A binder for this site on a putative GNAT-family acetyltransferase from Lactobacillales has to cover exposed hydrophobic side chains while also satisfying the acids, amides and backbone groups between them. All structures and outcomes here are model predictions, not measurements.

The target: MLEQAFQHSLFTVSAYDGEQLVGLLRAVGDGFSSVFIQDLLVFPSYQRQGIGRELVRQTLETFADVYQIQLVTEQSDKNLAFYRSLGFRELSDLNCTGLIYIGKSY

The starting nanobody, likewise numbered sequentially along its chain: EVQLVESGGGLVQPGGSLTLSCAASGSIYGIIAMAWYRQAPGKKRELVAGIISDGGTTYADSVKGRFTISRDNAKNSVYLQMNSLRAEDTAVYYCAVADSPFGDTWHWGQGTLVTVSS

Here is the predicted structure of the unmutated complex.
């Protein structure tokens, strides 16, 4: 399932230390009106070195003309500060909210 | 919350082999990356091997050619095949996973001890 999702992604960008993969960003969407950052990961031993920031920066540059660029992240002061520093705002600051469908059974 | 159950650690002689397993369960949306880390007494926790959902892998230089990471997506499990074990491989081995879409955060197992004694 997830391998097929990667094949159908709009955009991916990877970070390497030499030949070693150390981080990845994956985005989906139409690339014109909406882009959603689905995954951002940096392997733990490479965190706090600016890799995540650079992956997001390249994504924002690539889609600079897109109307909406959005994501969902775990709610923590660290994550919120990180994304705010890159220009993101919480949806609640814009009088909006996010909803996720959970009606599927196990 | 993601829960991780590690297994397969134990005592082995130099040159021997072990297979570590880690099964992820709980509120899993979609595991995008899995990794094995290890920590020997008095040392920093270090990356041993990682695998992402598209099949890409990474290995520490010290284990290349001896260790192989693999995954079973149907079981949400990751494995580490450790061959040609050496005394310096003795450590507590930790499983770590990143689960999408809510997690830029890695979840960690409690560790399994591998002892390679000459």
């Amino acid at each position: 399932m997830l391998e097929q999702a990667f094949q159908h992604s709009l955009f991916t960008v990877s970070a390497y230390d030499g030949e070693q993969l150390v981080g990845l960003l994956r985005a989906v969407g139409d690339g014109f009106s909406s882009v959603f950052i689905q995954d951002l990961l940096v392997f733990p031993s490479y965190q706090r070195q600016g890799i995540g920031r650079e992956l997001v920066r390249q994504t924002l540059e690539t889609f600079a003309d897109v109307y909406q660029i959005q994501l969902v992240t775990e709610q923590s002061d660290k994550n919120l500060a990180f994304y705010r520093s890159l220009g993101f705002r919480e949806l609640s600051d814009l009088n909006c909210t996010g909803l996720i469908y959970i009606g599927k059974s196990y | 919350e993601v829960q991780l159950v590690e297994s397969g650690g134990g005592l082995v002689q130099p040159g021997g082999s072990l297979t570590l397993s880690c099964a992820a369960s709980g509120s899993i949306y979609g595991i995008i990356a899995m990794a094995w880390y290890r920590q020997a007494p008095g040392k920093k926790r270090e990356l041993v091997a990682g695998i992402i959902s598209d099949g890409g892998t990474t290995y520490a230089d010290s284990v290349k050619g001896r260790f192989t990471i693999s995954r079973d997506n149907a079981k949400n499990s990751v494995y580490l095949q450790m061959n040609s074990l050496r005394a310096e491989d003795t450590a507590v081995y930790y499983c770590a996973v990143a689960d999408s879409p809510f997690g830029d955060t890695w979840h960690w197992g409690q560790g399994t001890l591998v002892t390679v004694s000459s």

The first design, S100T/F102I/W106F in CDR3, is predicted to bind worse than the start. Originally, binder F102 rests against target V72, while binder W106 covers target V42, F43 and P44 and hydrogen-bonds to the V42 backbone. Phenylalanine cannot donate that bond, but no reliable pose emerges and no single mutation can be blamed.

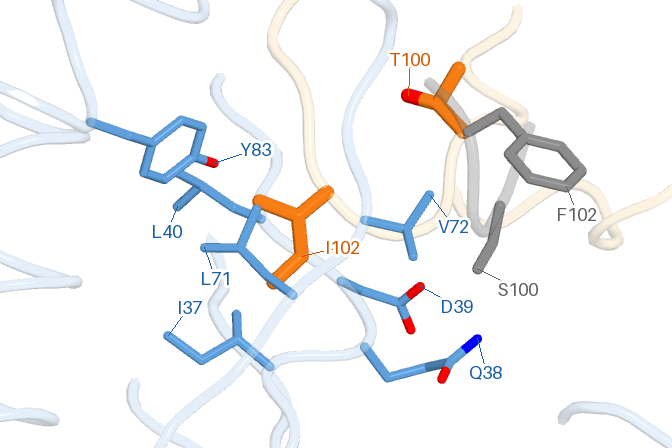
F102I and S100T laid onto the earlier pose, with old side chains gray, new ones orange, and target residues including Q38, D39 and V72 blue. The close-ups each come from a single predicted structure, whose polar contacts are dashed; the text goes by what most predictions agree on, which may be fewer bonds.

I32N/A33V/W106Y is also disfavored by the calculation. In the start, CDR1 residues I32 and A33 meet target L41. Adding polarity and bulk there while replacing the tryptophan may spoil the hydrophobic fit, though the variant cannot be placed with confidence.

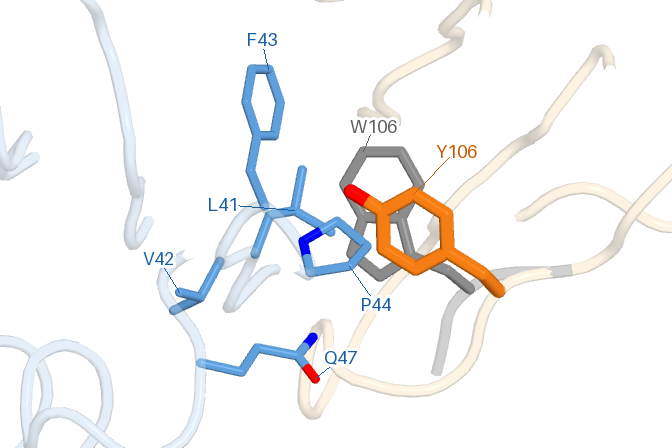
W106Y beside target V42, F43 and P44.

I52L/Y59T/D104E is predicted to be tolerated, without gain. In CDR2, L52 keeps target L21 and trades F43 for L41, while position 59 loses its backbone hydrogen bond to target Q20. In CDR3, glutamate at 104 stays as loosely engaged as aspartate.

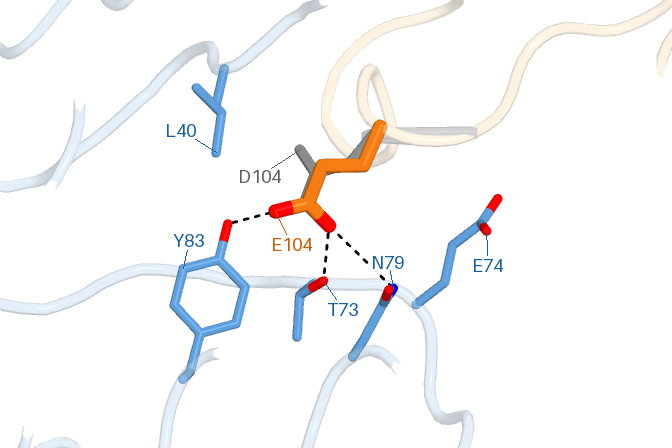
D104E near target L40, N79 and Y83.

I52Q/S100L/P101A is expected to be a weaker binder. Binder I52 normally lies against target L21 and F43, a greasy setting that probably suits glutamine poorly. The CDR3 mutations may matter too, and the pose is too uncertain to tell.

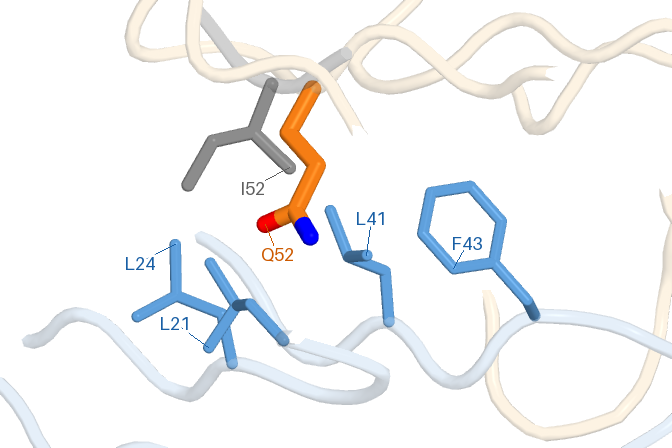
I52Q among target L21, L41 and F43.

D104L leaves predicted binding about the same. Where aspartate only grazes the target, leucine nestles against L40, F82 and Y83, and its backbone hydrogen-bonds to L40 and Q47. These extra contacts bring no evident benefit.

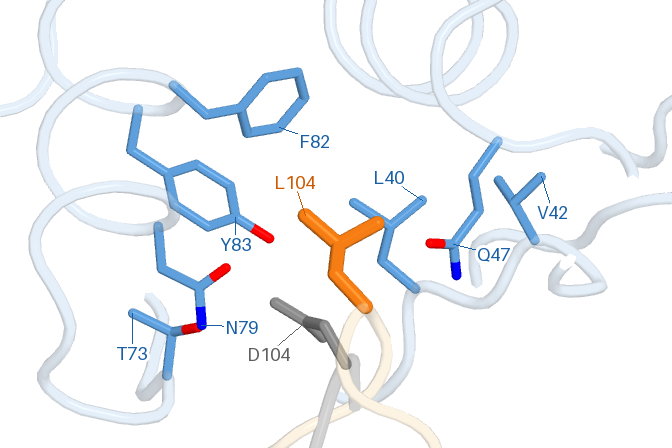
D104L with target L40, F82 and Y83.

S100H is neutral in the calculation. Serine merely brushes target Q38 and D39, whereas histidine hydrogen-bonds to both, perhaps only repaying the cost of displacing water. The start remains the running best.

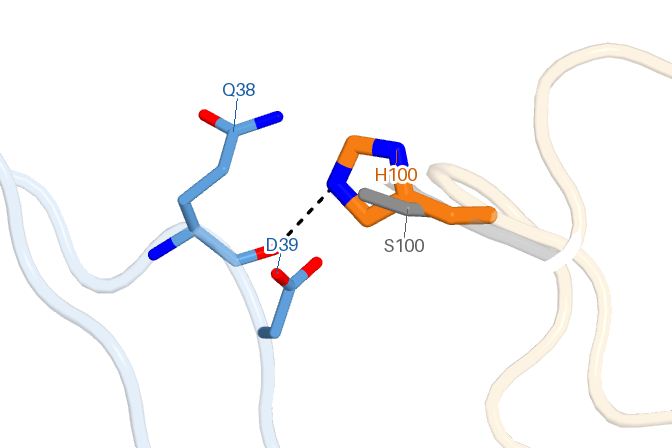
S100H next to target Q38 and D39.

Y29F/P101F/D104H is predicted to bind better and becomes the running best. All three positions previously make little or no contact. Now F29 in CDR1 reaches target I100, F101 covers target F36, Q38 and V72, and H104 lies against target L40 and F82. Broader burial by rings plausibly helps, but the credit belongs to the set.

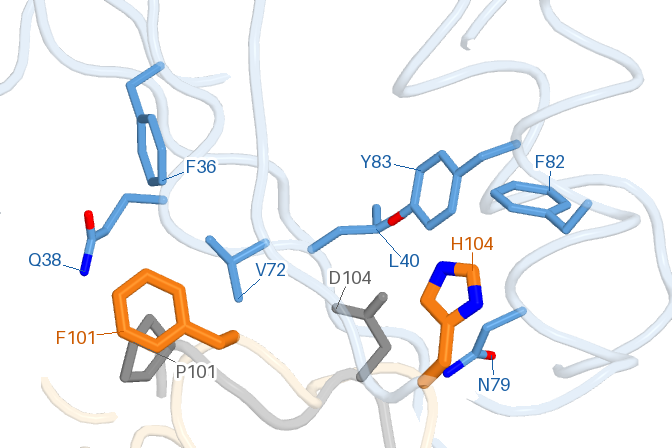
D104H and P101F with target F36, L40, V72 and F82.

On this background, F101G is predicted to be tolerated, with no advantage. The ring's packing disappears, but the glycine backbone hydrogen-bonds to target Q38 and D39, which may compensate. F101 stays.

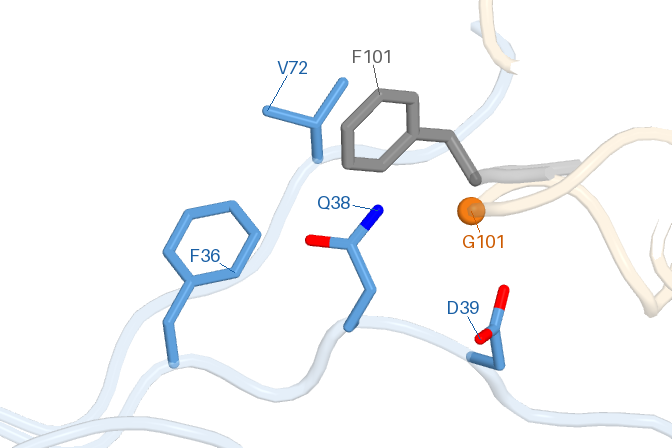
F101G near target F36, Q38, D39 and V72.

S100R is favored by the calculation and carried forward. The serine's hydrogen bond to target D39 becomes a salt bridge, and the arginine lies along target Q38. Charge pairing seems to outweigh repulsion from nearby target R26. Binder F101 also gains a backbone hydrogen bond with target E74.

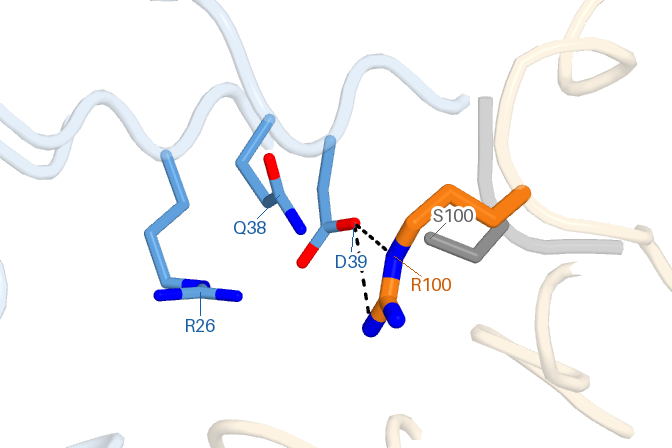
S100R with target R26, Q38 and D39.

T58S is expected to bind about as well as the running best. This CDR2 position keeps its hydrogen bond to the target L21 backbone and exchanges packing against target F43 for a bond to Q20, apparently an even trade.

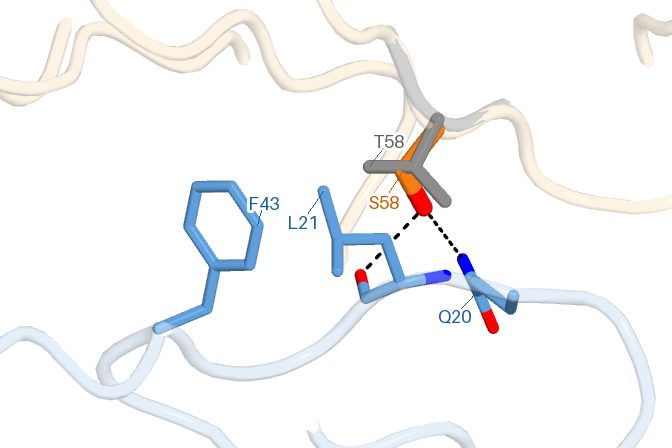
T58S beside target Q20, L21 and F43.

T105S likewise makes no predicted difference. Either hydroxyl at this CDR3 position hydrogen-bonds to target E74, so the threonine methyl looks dispensable. The running best is unchanged.

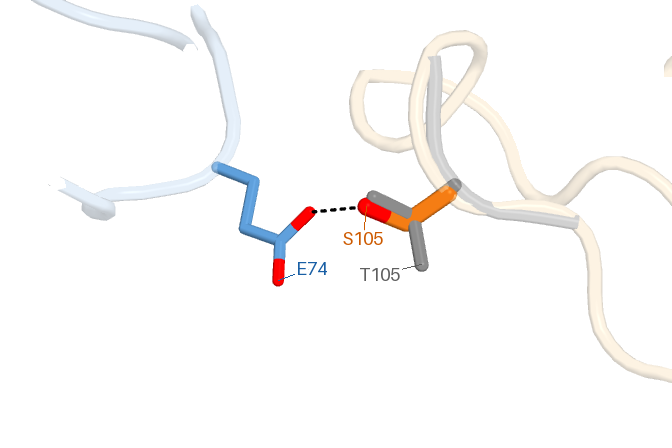
T105S and target E74.

G30S is predicted to be severely damaging. This CDR1 glycine has no stable target contact, and serine only skims target L2, while binder F101 loses target F36. The contacts hardly explain so large an effect; the loop may need a backbone conformation that glycine adopts more easily.

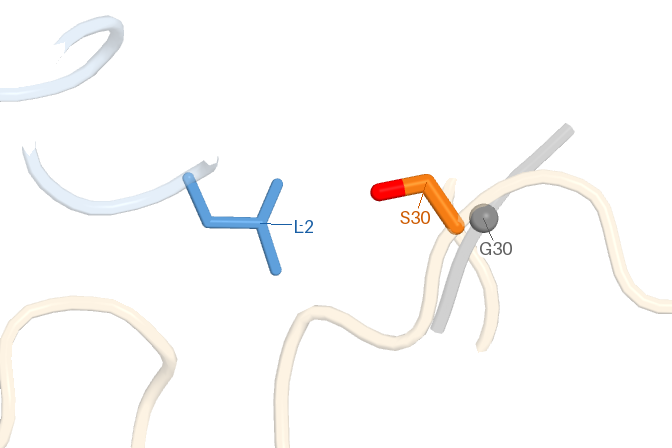
G30S near target L2.

H104Y is neither favored nor disfavored by the calculation. Histidine hydrogen-bonds to target N79 and Y83, while tyrosine turns toward target L40, V42 and Q47 and bonds to the G52 backbone. The pocket seems to accept either arrangement, and H104 stays.

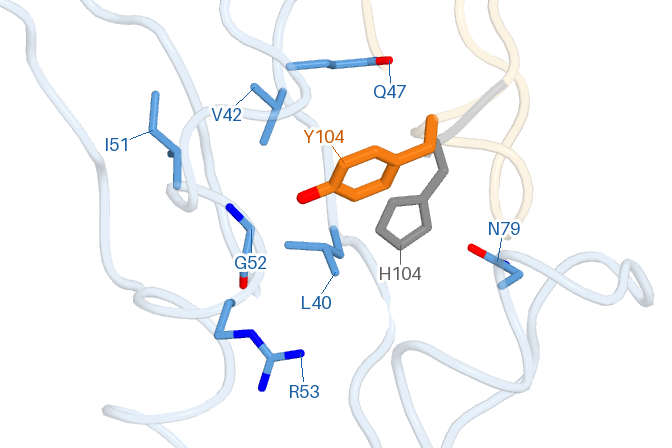
H104Y among target L40, V42, Q47 and G52.

I51Y/G103F/T105H is expected to be a much weaker binder. Position 51 remains peripheral, and H105 keeps the bond to target E74. F103 presses onto target Q38, D39 and L40, while binder R100, F101 and H104 each lose packing. A ring replacing glycine may crowd CDR3, although that mutation is not isolated.

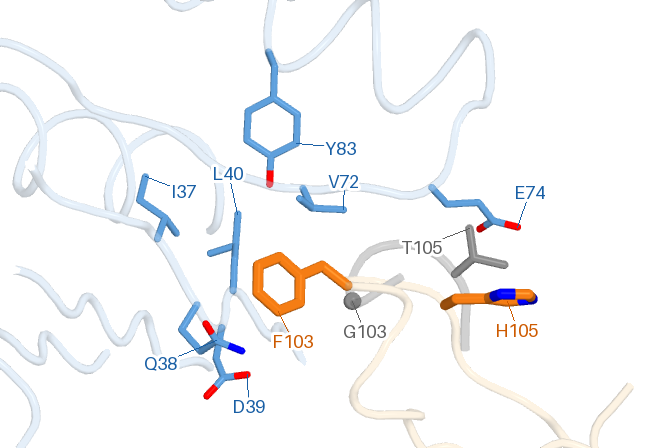
G103F and T105H with target Q38, D39, L40 and E74.

G50S is predicted to bind worse. The new CDR2 side chain contacts target F43, but binder A35 loses that ring and framework Y37 loses its hydrogen bonds to target S45. Even a small addition here appears to displace neighboring contacts.

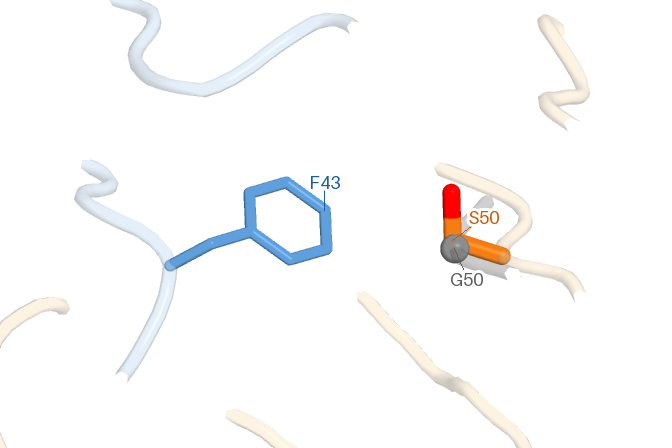
G50S beside target F43.

M34F is disfavored by the calculation as well. Neither side chain at this CDR1 position has much contact with the target, so the effect is probably indirect. Binder F29 loses target I100, and binder F101 shifts from target F36 to I100.

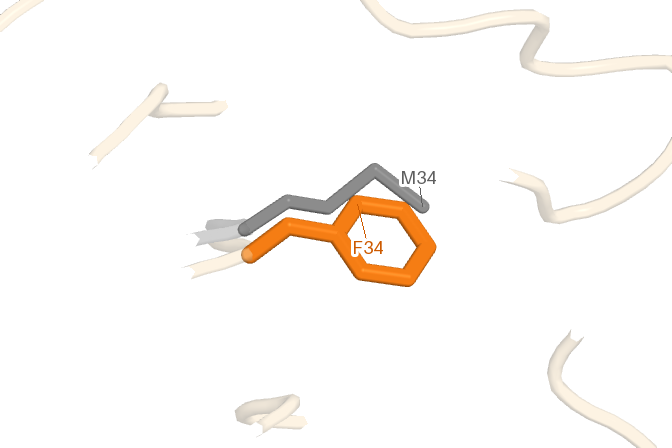
M34F, with no target residue close enough to draw.

G56R/D99E/T105S is predicted to be advantageous and becomes the running best. Where glycine has no lasting contact, R56 in CDR2 hydrogen-bonds to target S14 and Y16 and lies across L21. Binder E99 stays off the interface, and T105S alone is neutral. Arginine is thus the likeliest contributor, though it is never tried by itself.

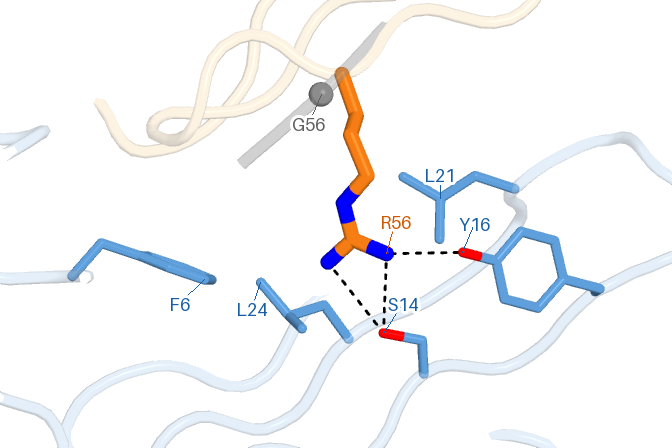
G56R with target S14, Y16 and L21.

I32L/T58R/F101T is predicted to bind far worse. L32 keeps target D39 and L41, R58 still meets target Q20 and F43, and T101 leaves target F36 and hydrogen-bonds to V72, T73 and Y83. Meanwhile binder A35 loses target F43 and binder Y37 loses its bonds to target S45, which may matter more than the local gains.

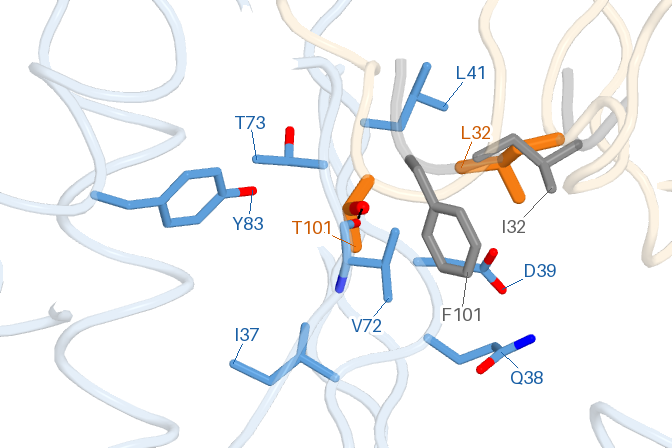
F101T and I32L near target D39, L41, V72 and T73.

The best design overall carries Y29F/G56R/D99E/S100R/P101F/D104H/T105S. It is predicted to bind far better than the start, with moderate confidence in the modelled interface.

Its sequence: EVQLVESGGGLVQPGGSLTLSCAASGSIFGIIAMAWYRQAPGKKRELVAGIISDGRTTYADSVKGRFTISRDNAKNSVYLQMNSLRAEDTAVYYCAVAERFFGHSWHWGQGTLVTVSS

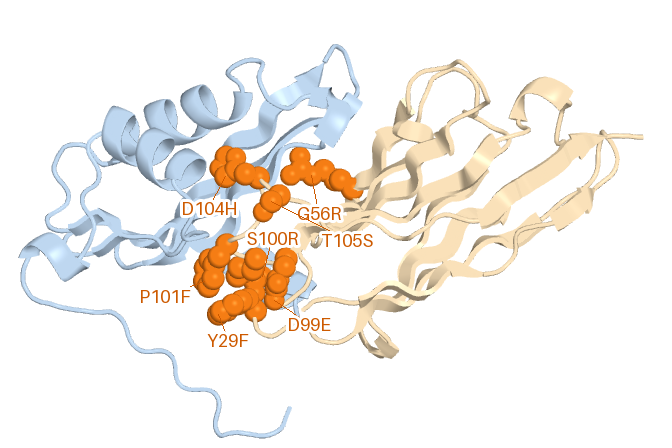
The final complex, with the target pale blue, the binder pale orange and the side chains that differ from the start as orange spheres.

For this target, the predictions favor a hydrophobic center, with binder I32, A33, A35, I52, W106 and W108 covering the target stretch from L41 to P44, and binder Y37 hydrogen-bonding to target S45. Around it they favor long cationic side chains: R100 paired with target D39 and, probably, R56 reaching target S14 and Y16. A small hydroxyl at binder 105 suffices for target E74. Rings at binder 29, 101 and 104 are favored as a group, although 101 also accepts glycine and 104 is permissive.

The predictions argue against adding side chains at binder G30 and G50 or enlarging M34. Less certainly, since these mutations come only in combinations, they disfavor bulk at G103, polar residues at 32 or 52, and replacing W106. New contacts alone do not guarantee better predicted binding, especially when they come at the expense of those around target F43 and S45.